# Substitutions in a minibinder against a Flavobacteriales protein

The target was the carboxypeptidase regulatory-like domain-containing protein from Flavobacteriales bacterium.

Target sequence: MIRWGGLIALLGWALFPMAAHGFHIHLHGIVTEHFSGDAIKGVQVRLVKDSVDRETVITGNNGKYELYLERGYDYQIWFHRADLVTKHVNIDARKVPLFPDVPFYDMDLQMTMFTWIDGFDLELYMLPVARAEYKQSVRNLSWDVDYTKGFQARSQRLMVHYERELAVRQRRTSGKATTGQRTRRKREAKF

Starting binder sequence: SEEQEELLETAFEILDAAKEGNEDNDEDMAALEDLIAAAIDAFEEAEAASEGETEDEDWFLALAMILTGIRKAIRRGITPESKRELRRQLEALR

Every structure described here, and every rise, fall or lack of change in binding, was estimated by computation rather than measured.

1. Changing T to N at position 68 of the binder likely disfavored complex formation, and by a wide margin. T68, in helix 3, had only grazed the target's E163, and the mutant could not be placed reliably on the target. Asparagine is more polar than threonine and less comfortable in a helix. Either property may have mattered, though so light a contact did not explain so large a loss. The starting design remained the current lead.

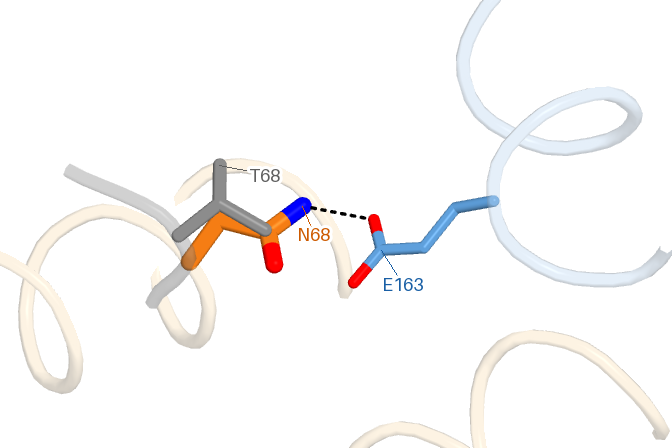
T to N at position 68, with the old side chain in gray, the new one in orange and the target's E163 in blue. These views use one predicted model apiece and draw its polar contacts as dashes; some don't hold up in repeat predictions, and the text doesn't count them.

2. As a result of K to I at position 72, much of the predicted affinity was lost. From helix 3, K72 had lain against F35 and S36 in a target loop and formed a hydrogen bond to the backbone of H34 there. Isoleucine is shorter and branched, and its side chain cannot donate a hydrogen bond, which may be why no dependable complex emerged. K72 was kept.

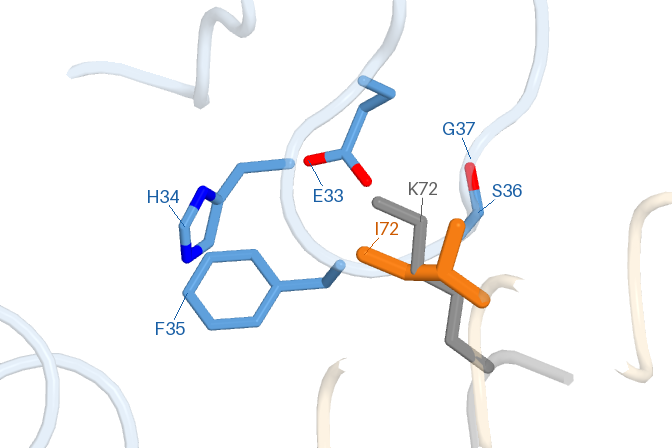
K to I at position 72, beside target residues E33, H34, F35, S36 and G37.

3. There was reason to expect that I to D at position 40, together with F to E at position 43, made binding far weaker. Both helix 2 residues had rested on the target's V160, and I40 also met its E163 and R164. The mutant had no convincing bound arrangement and was dropped. Burying carboxylates against a valine is probably costly, but the loss could not be assigned to either substitution alone.

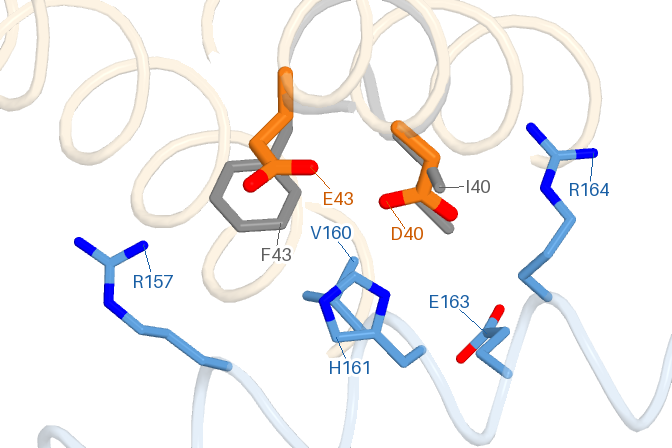
I to D at position 40 and F to E at position 43, overlaid on the earlier design's pose, with target residues R157, V160, H161, E163 and R164.

4. The prediction for R to Y at position 76 in the binder was much weaker binding. R76, in helix 3, had formed a salt bridge with the target's D38, and it both touched the neighboring G37 and hydrogen-bonded to its backbone. Tyrosine can donate a hydrogen bond, but it lacks the charge and flexibility that seemed to suit this acidic loop. The mutant's position on the target was uncertain, and R76 stayed.

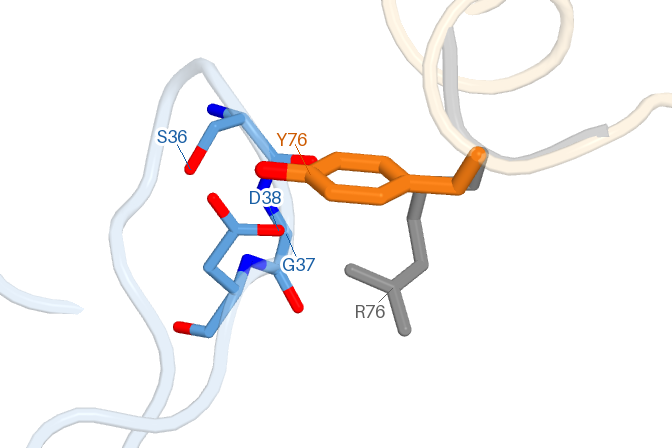
R to Y at position 76, overlaid on the earlier design's pose, with target residues S36, G37 and D38.

5. What I to R at position 36 did to modelled binding, relative to the current lead, was reduce it sharply. I36, in helix 2, had only brushed the target's E163. An arginine might have been expected to pair with that glutamate, yet no reliable complex was obtained. The contacts offered little explanation, although isoleucine may have helped hold the binder's own helices together. The substitution was not kept.

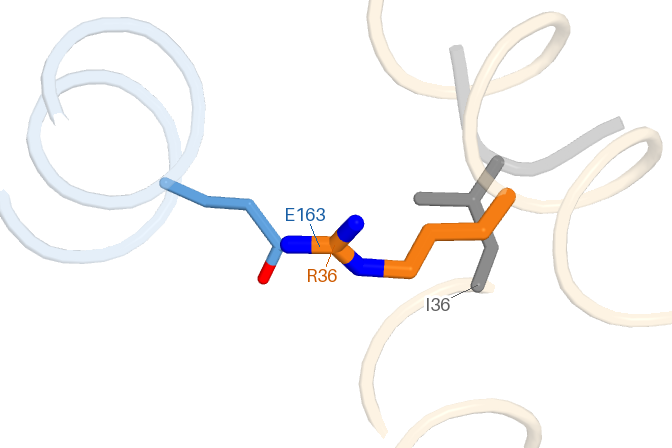
I to R at position 36, overlaid on the earlier design's pose, near the target's E163.

6. Changing R to I at position 71 likely made complex formation much less favorable. R71 had extended from helix 3 to form a salt bridge with the target's E163. A short hydrocarbon side chain offers a carboxylate neither charge nor hydrogen bonds, so losing that pairing was a plausible reason why the mutant found no well-defined place on the target. The current lead was unchanged.

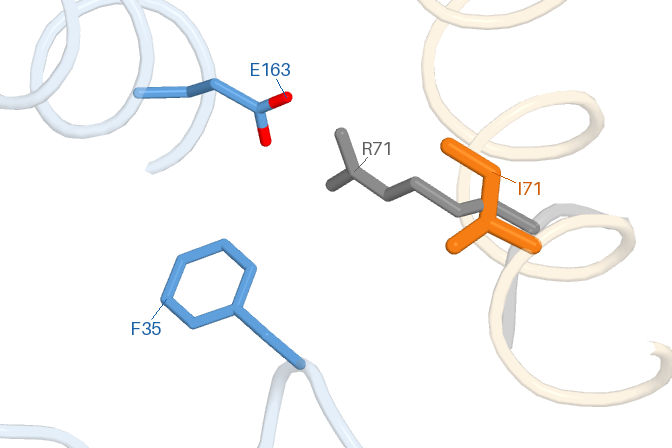
R to I at position 71, overlaid on the earlier design's pose, with target residues F35 and E163.

7. With E to P at position 47 and R to K at position 71, computed affinity fell steeply. The binder's E47 had hydrogen-bonded to the target's H161, while R71 paired with the target's E163. Proline cannot make that hydrogen bond and may have distorted helix 2, whereas lysine keeps the charge but has less reach than arginine. Their effects could not be separated, and the mutant, lacking a trustworthy bound model, was set aside.

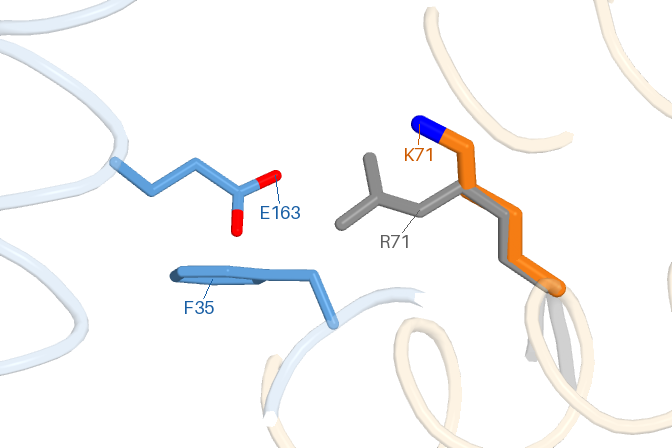
R to K at position 71, overlaid on the earlier design's pose, with target residues F35 and E163.

8. There were grounds to expect that K to Q at position 72 weakened binding greatly. Unlike isoleucine, glutamine is unbranched near the backbone and can donate hydrogen bonds, but it too left the binding arrangement unresolved. Taken together, the two mutants suggested that the target loop from H34 to S36 called for lysine's length, its positive charge or both. Lysine was again retained.

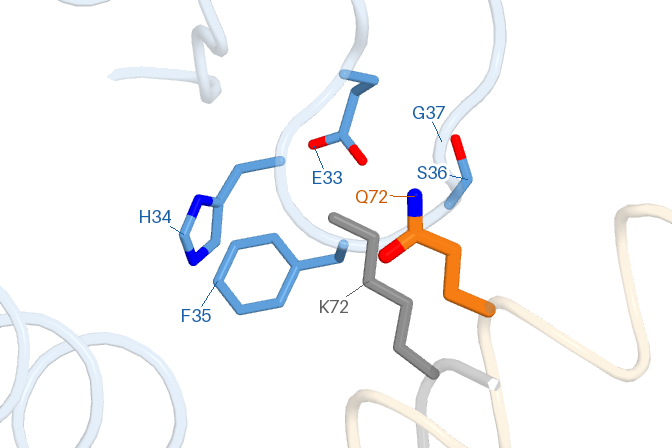
K to Q at position 72, beside target residues E33, H34, F35, S36 and G37.

9. For E to D at position 44 in the binder, the estimate was a large loss of binding. E44, in helix 2, had formed a salt bridge with the target's R164. Aspartate carries the same charge but is one methylene shorter and a poorer helix former, so reach or helix stability may have counted as well as charge. No credible complex was modelled, and E44 stayed.

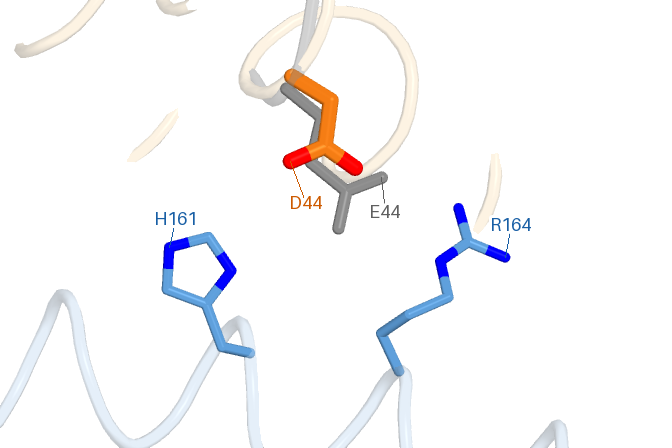
E to D at position 44, overlaid on the earlier design's pose, with target residues H161 and R164.

10. What T to F at position 68 did to predicted binding was improve it greatly. Where threonine had scarcely reached the target's E163, phenylalanine packed against it. Elsewhere, the binder's E33 no longer sat close to the like-charged E163, while binder residues I40 and L61 lost contact with the target's E163 and V160, respectively. Given the result with asparagine, the site seemed to favor a large nonpolar surface, which can cover the carbon stem of a glutamate. This mutant became the current lead.

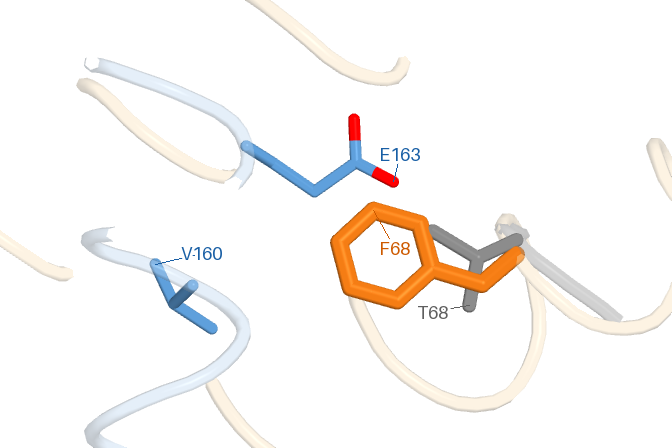
T to F at position 68, with the old binder overlaid on the new pose, beside target residues V160 and E163.

11. Changing D to E at position 58 likely left complex formation about as favorable as before. D58, in helix 3, had formed a salt bridge with the target's R157, which the longer glutamate only skimmed. Meanwhile the binder's I40 regained contact with the target's E163. That gain may have offset the loss, or the binder's E53 and E57 may have supplied enough negative charge around R157. The current lead kept D58.

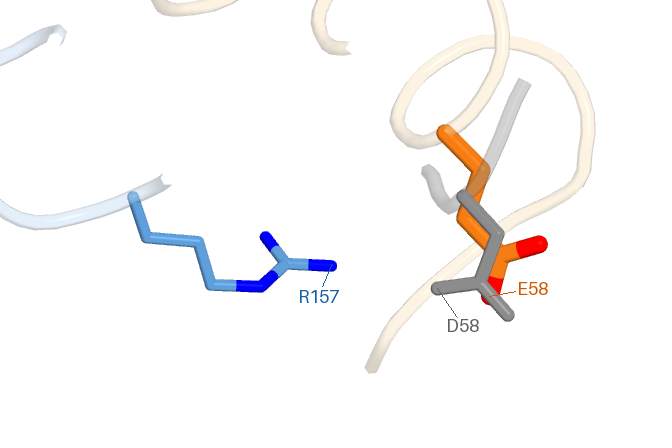
D to E at position 58, beside the target's R157.

12. As a result of L to I at position 61, predicted affinity was gained. Leucine, in helix 3, had lain against the target's Q156 and R157, and isoleucine kept both while adding V160. The binder's F43 also came to rest on the target's H161, and E47 gained a salt bridge with the target's R157. Because the two side chains are isomers, the benefit probably came from shape, with branching nearer the backbone fitting the target helix more closely. I61 joined F68 in the current lead.

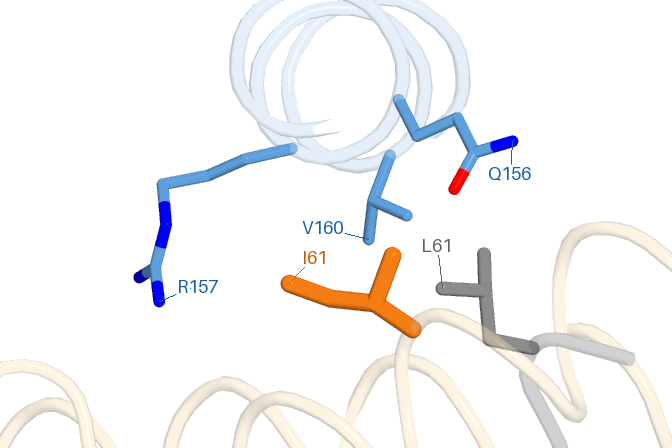
L to I at position 61, with target residues Q156, R157 and V160.

13. There was reason to expect that A to T at position 64, combined with R to H at position 75, made binding stronger. Both sat in helix 3. Alanine had hardly met the target's V160, whereas the larger threonine pressed against it. R75 had lacked a lasting target contact, but histidine settled on the target's S36 and D38 and hydrogen-bonded to the latter. The binder's I36 also gained packing with the target's E163, and F68 with the target's F35 and M159, although R76 lost a hydrogen bond to the backbone of the target's S36. Either substitution could have driven the gain, and both entered the current lead.

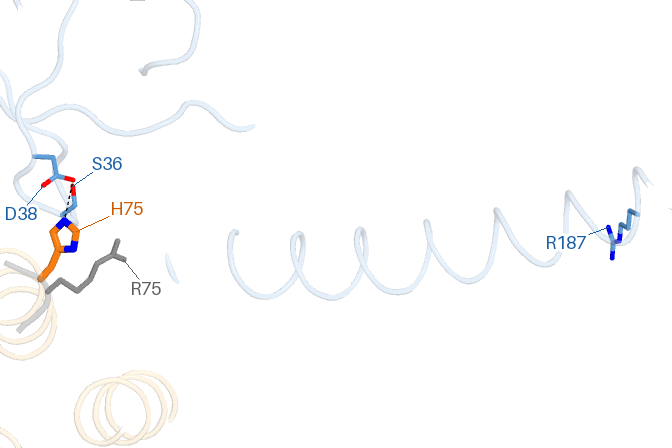
R to H at position 75, with target residues S36, D38 and R187.

14. The prediction for E to D at position 44 plus R to F at position 71 in the binder was far weaker binding. In the current lead, E44 lay along the target's R164 and paired with its charge, while R71 bridged to the target's E163. The mutant could not be positioned with any certainty and was discarded. Aspartate alone had been damaging in the starting design, so this result did not reveal what phenylalanine contributed.

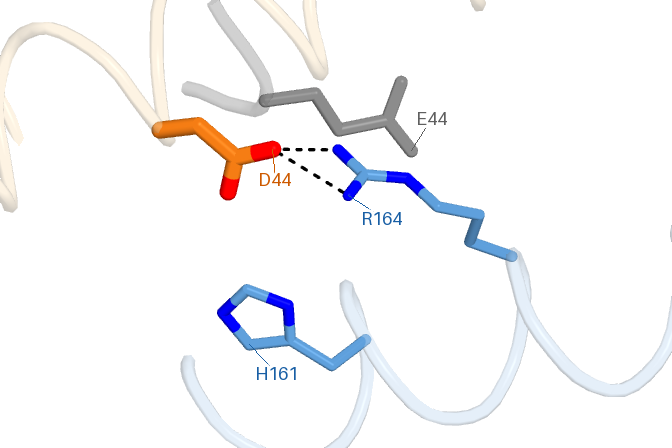
E to D at position 44, with target residues H161 and R164.

15. The effect of E to R at position 47 on computed binding, relative to the current lead, was a large reduction. By this stage the binder's E47 had a salt bridge to the target's R157 as well as its hydrogen bond to H161. Reversing the charge probably replaced attraction with repulsion on this basic stretch of the target helix. No clear binding arrangement remained, and E47 was kept.

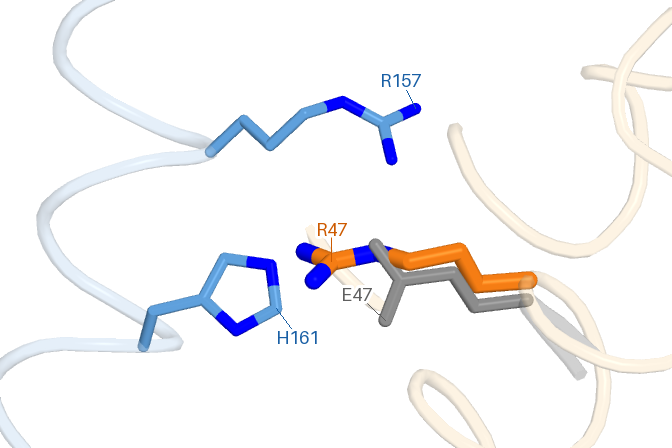
E to R at position 47, overlaid on the earlier design's pose, with target residues R157 and H161.

16. Changing I to H at both positions 36 and 61 likely disfavored complex formation strongly. The binder's I36 had leaned on the target's E163, and I61 on the target's Q156, R157 and V160. A flat, polar imidazole may have been a poor replacement for branched hydrocarbon at either site, but neither histidine was tested alone. The mutant gave no dependable complex and was not carried forward.

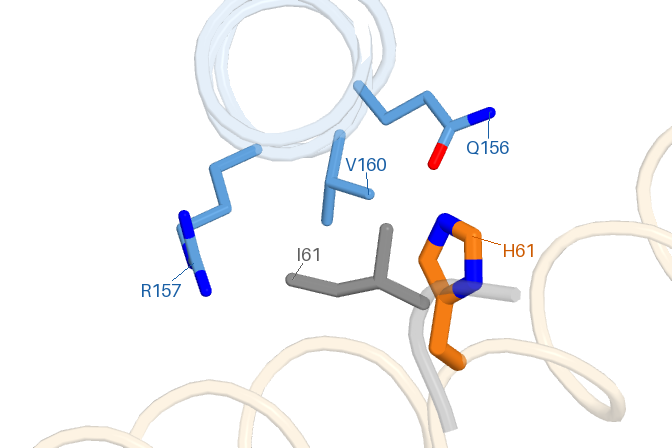
I to H at position 61, with target residues Q156, R157 and V160.

17. As a result of E to W at position 44, a great deal of predicted affinity was lost. Tryptophan did lie against the target's H161 and R164, but it could not replace glutamate's salt bridge to R164. The binder's D41 also lost its bridge to that arginine, and E47 lost its hydrogen bond to the target's H161. The bulky ring apparently disturbed a polar network that was worth more than the added packing, and E44 was retained.

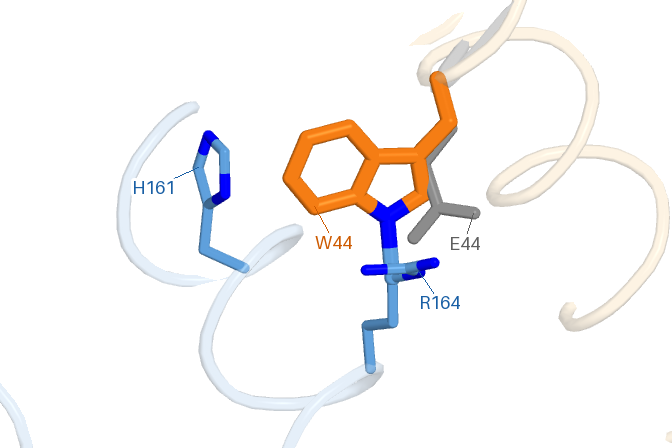
E to W at position 44, with the old binder overlaid on the new pose, beside target residues H161 and R164.

The best design overall was mutant 13, which carried L to I at position 61, A to T at position 64, T to F at position 68 and R to H at position 75. It was predicted to bind far better than the starting design, and its interface was modelled with confidence.

Final binder sequence: SEEQEELLETAFEILDAAKEGNEDNDEDMAALEDLIAAAIDAFEEAEAASEGETEDEDWFIALTMILFGIRKAIHRGITPESKRELRRQLEALR

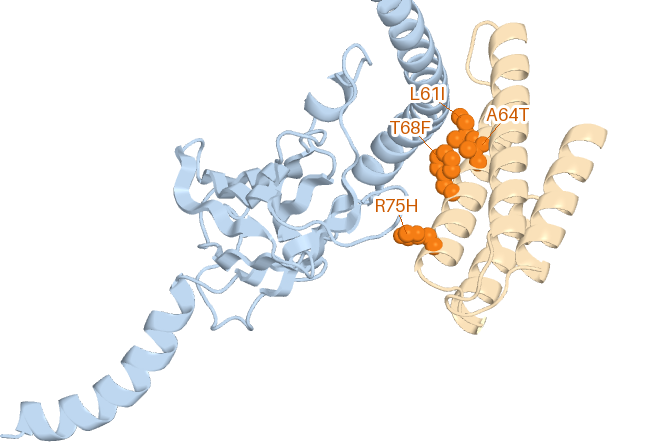
The whole final complex, with the target in pale blue, the binder in pale orange and the side chains that differ from the start as orange spheres.

Against the target helix from Q156 to R164, the predictions favored a closely fitted, mostly nonpolar binder surface. Binder residues I40, F43, I61 and T64 gathered around the target's V160, while I36 met its E163 and F68 spanned its F35, M159 and E163. The evidence was clearest for an aromatic ring at position 68 and isoleucine at position 61, since T64 was tested only together with H75.

Around that patch, the predictions favored complementary charges with enough reach. Binder residues D41 and E44 faced the target's R164, the acids at positions 47, 53, 57 and 58 faced its R157, and R71 faced its E163. The target loop from H34 to D38 was held by the binder's K72, H75 and R76, all able to donate hydrogen bonds.

The predictions argued against putting charged or strongly polar side chains in the nonpolar patch, removing the positive charge at positions 71, 72 or 76, reversing the charge at position 47, and shortening E44 or replacing it with a bulky ring. Even a conservative exchange depended on its setting: aspartate and glutamate were about equivalent at position 58, but position 44 strongly favored glutamate.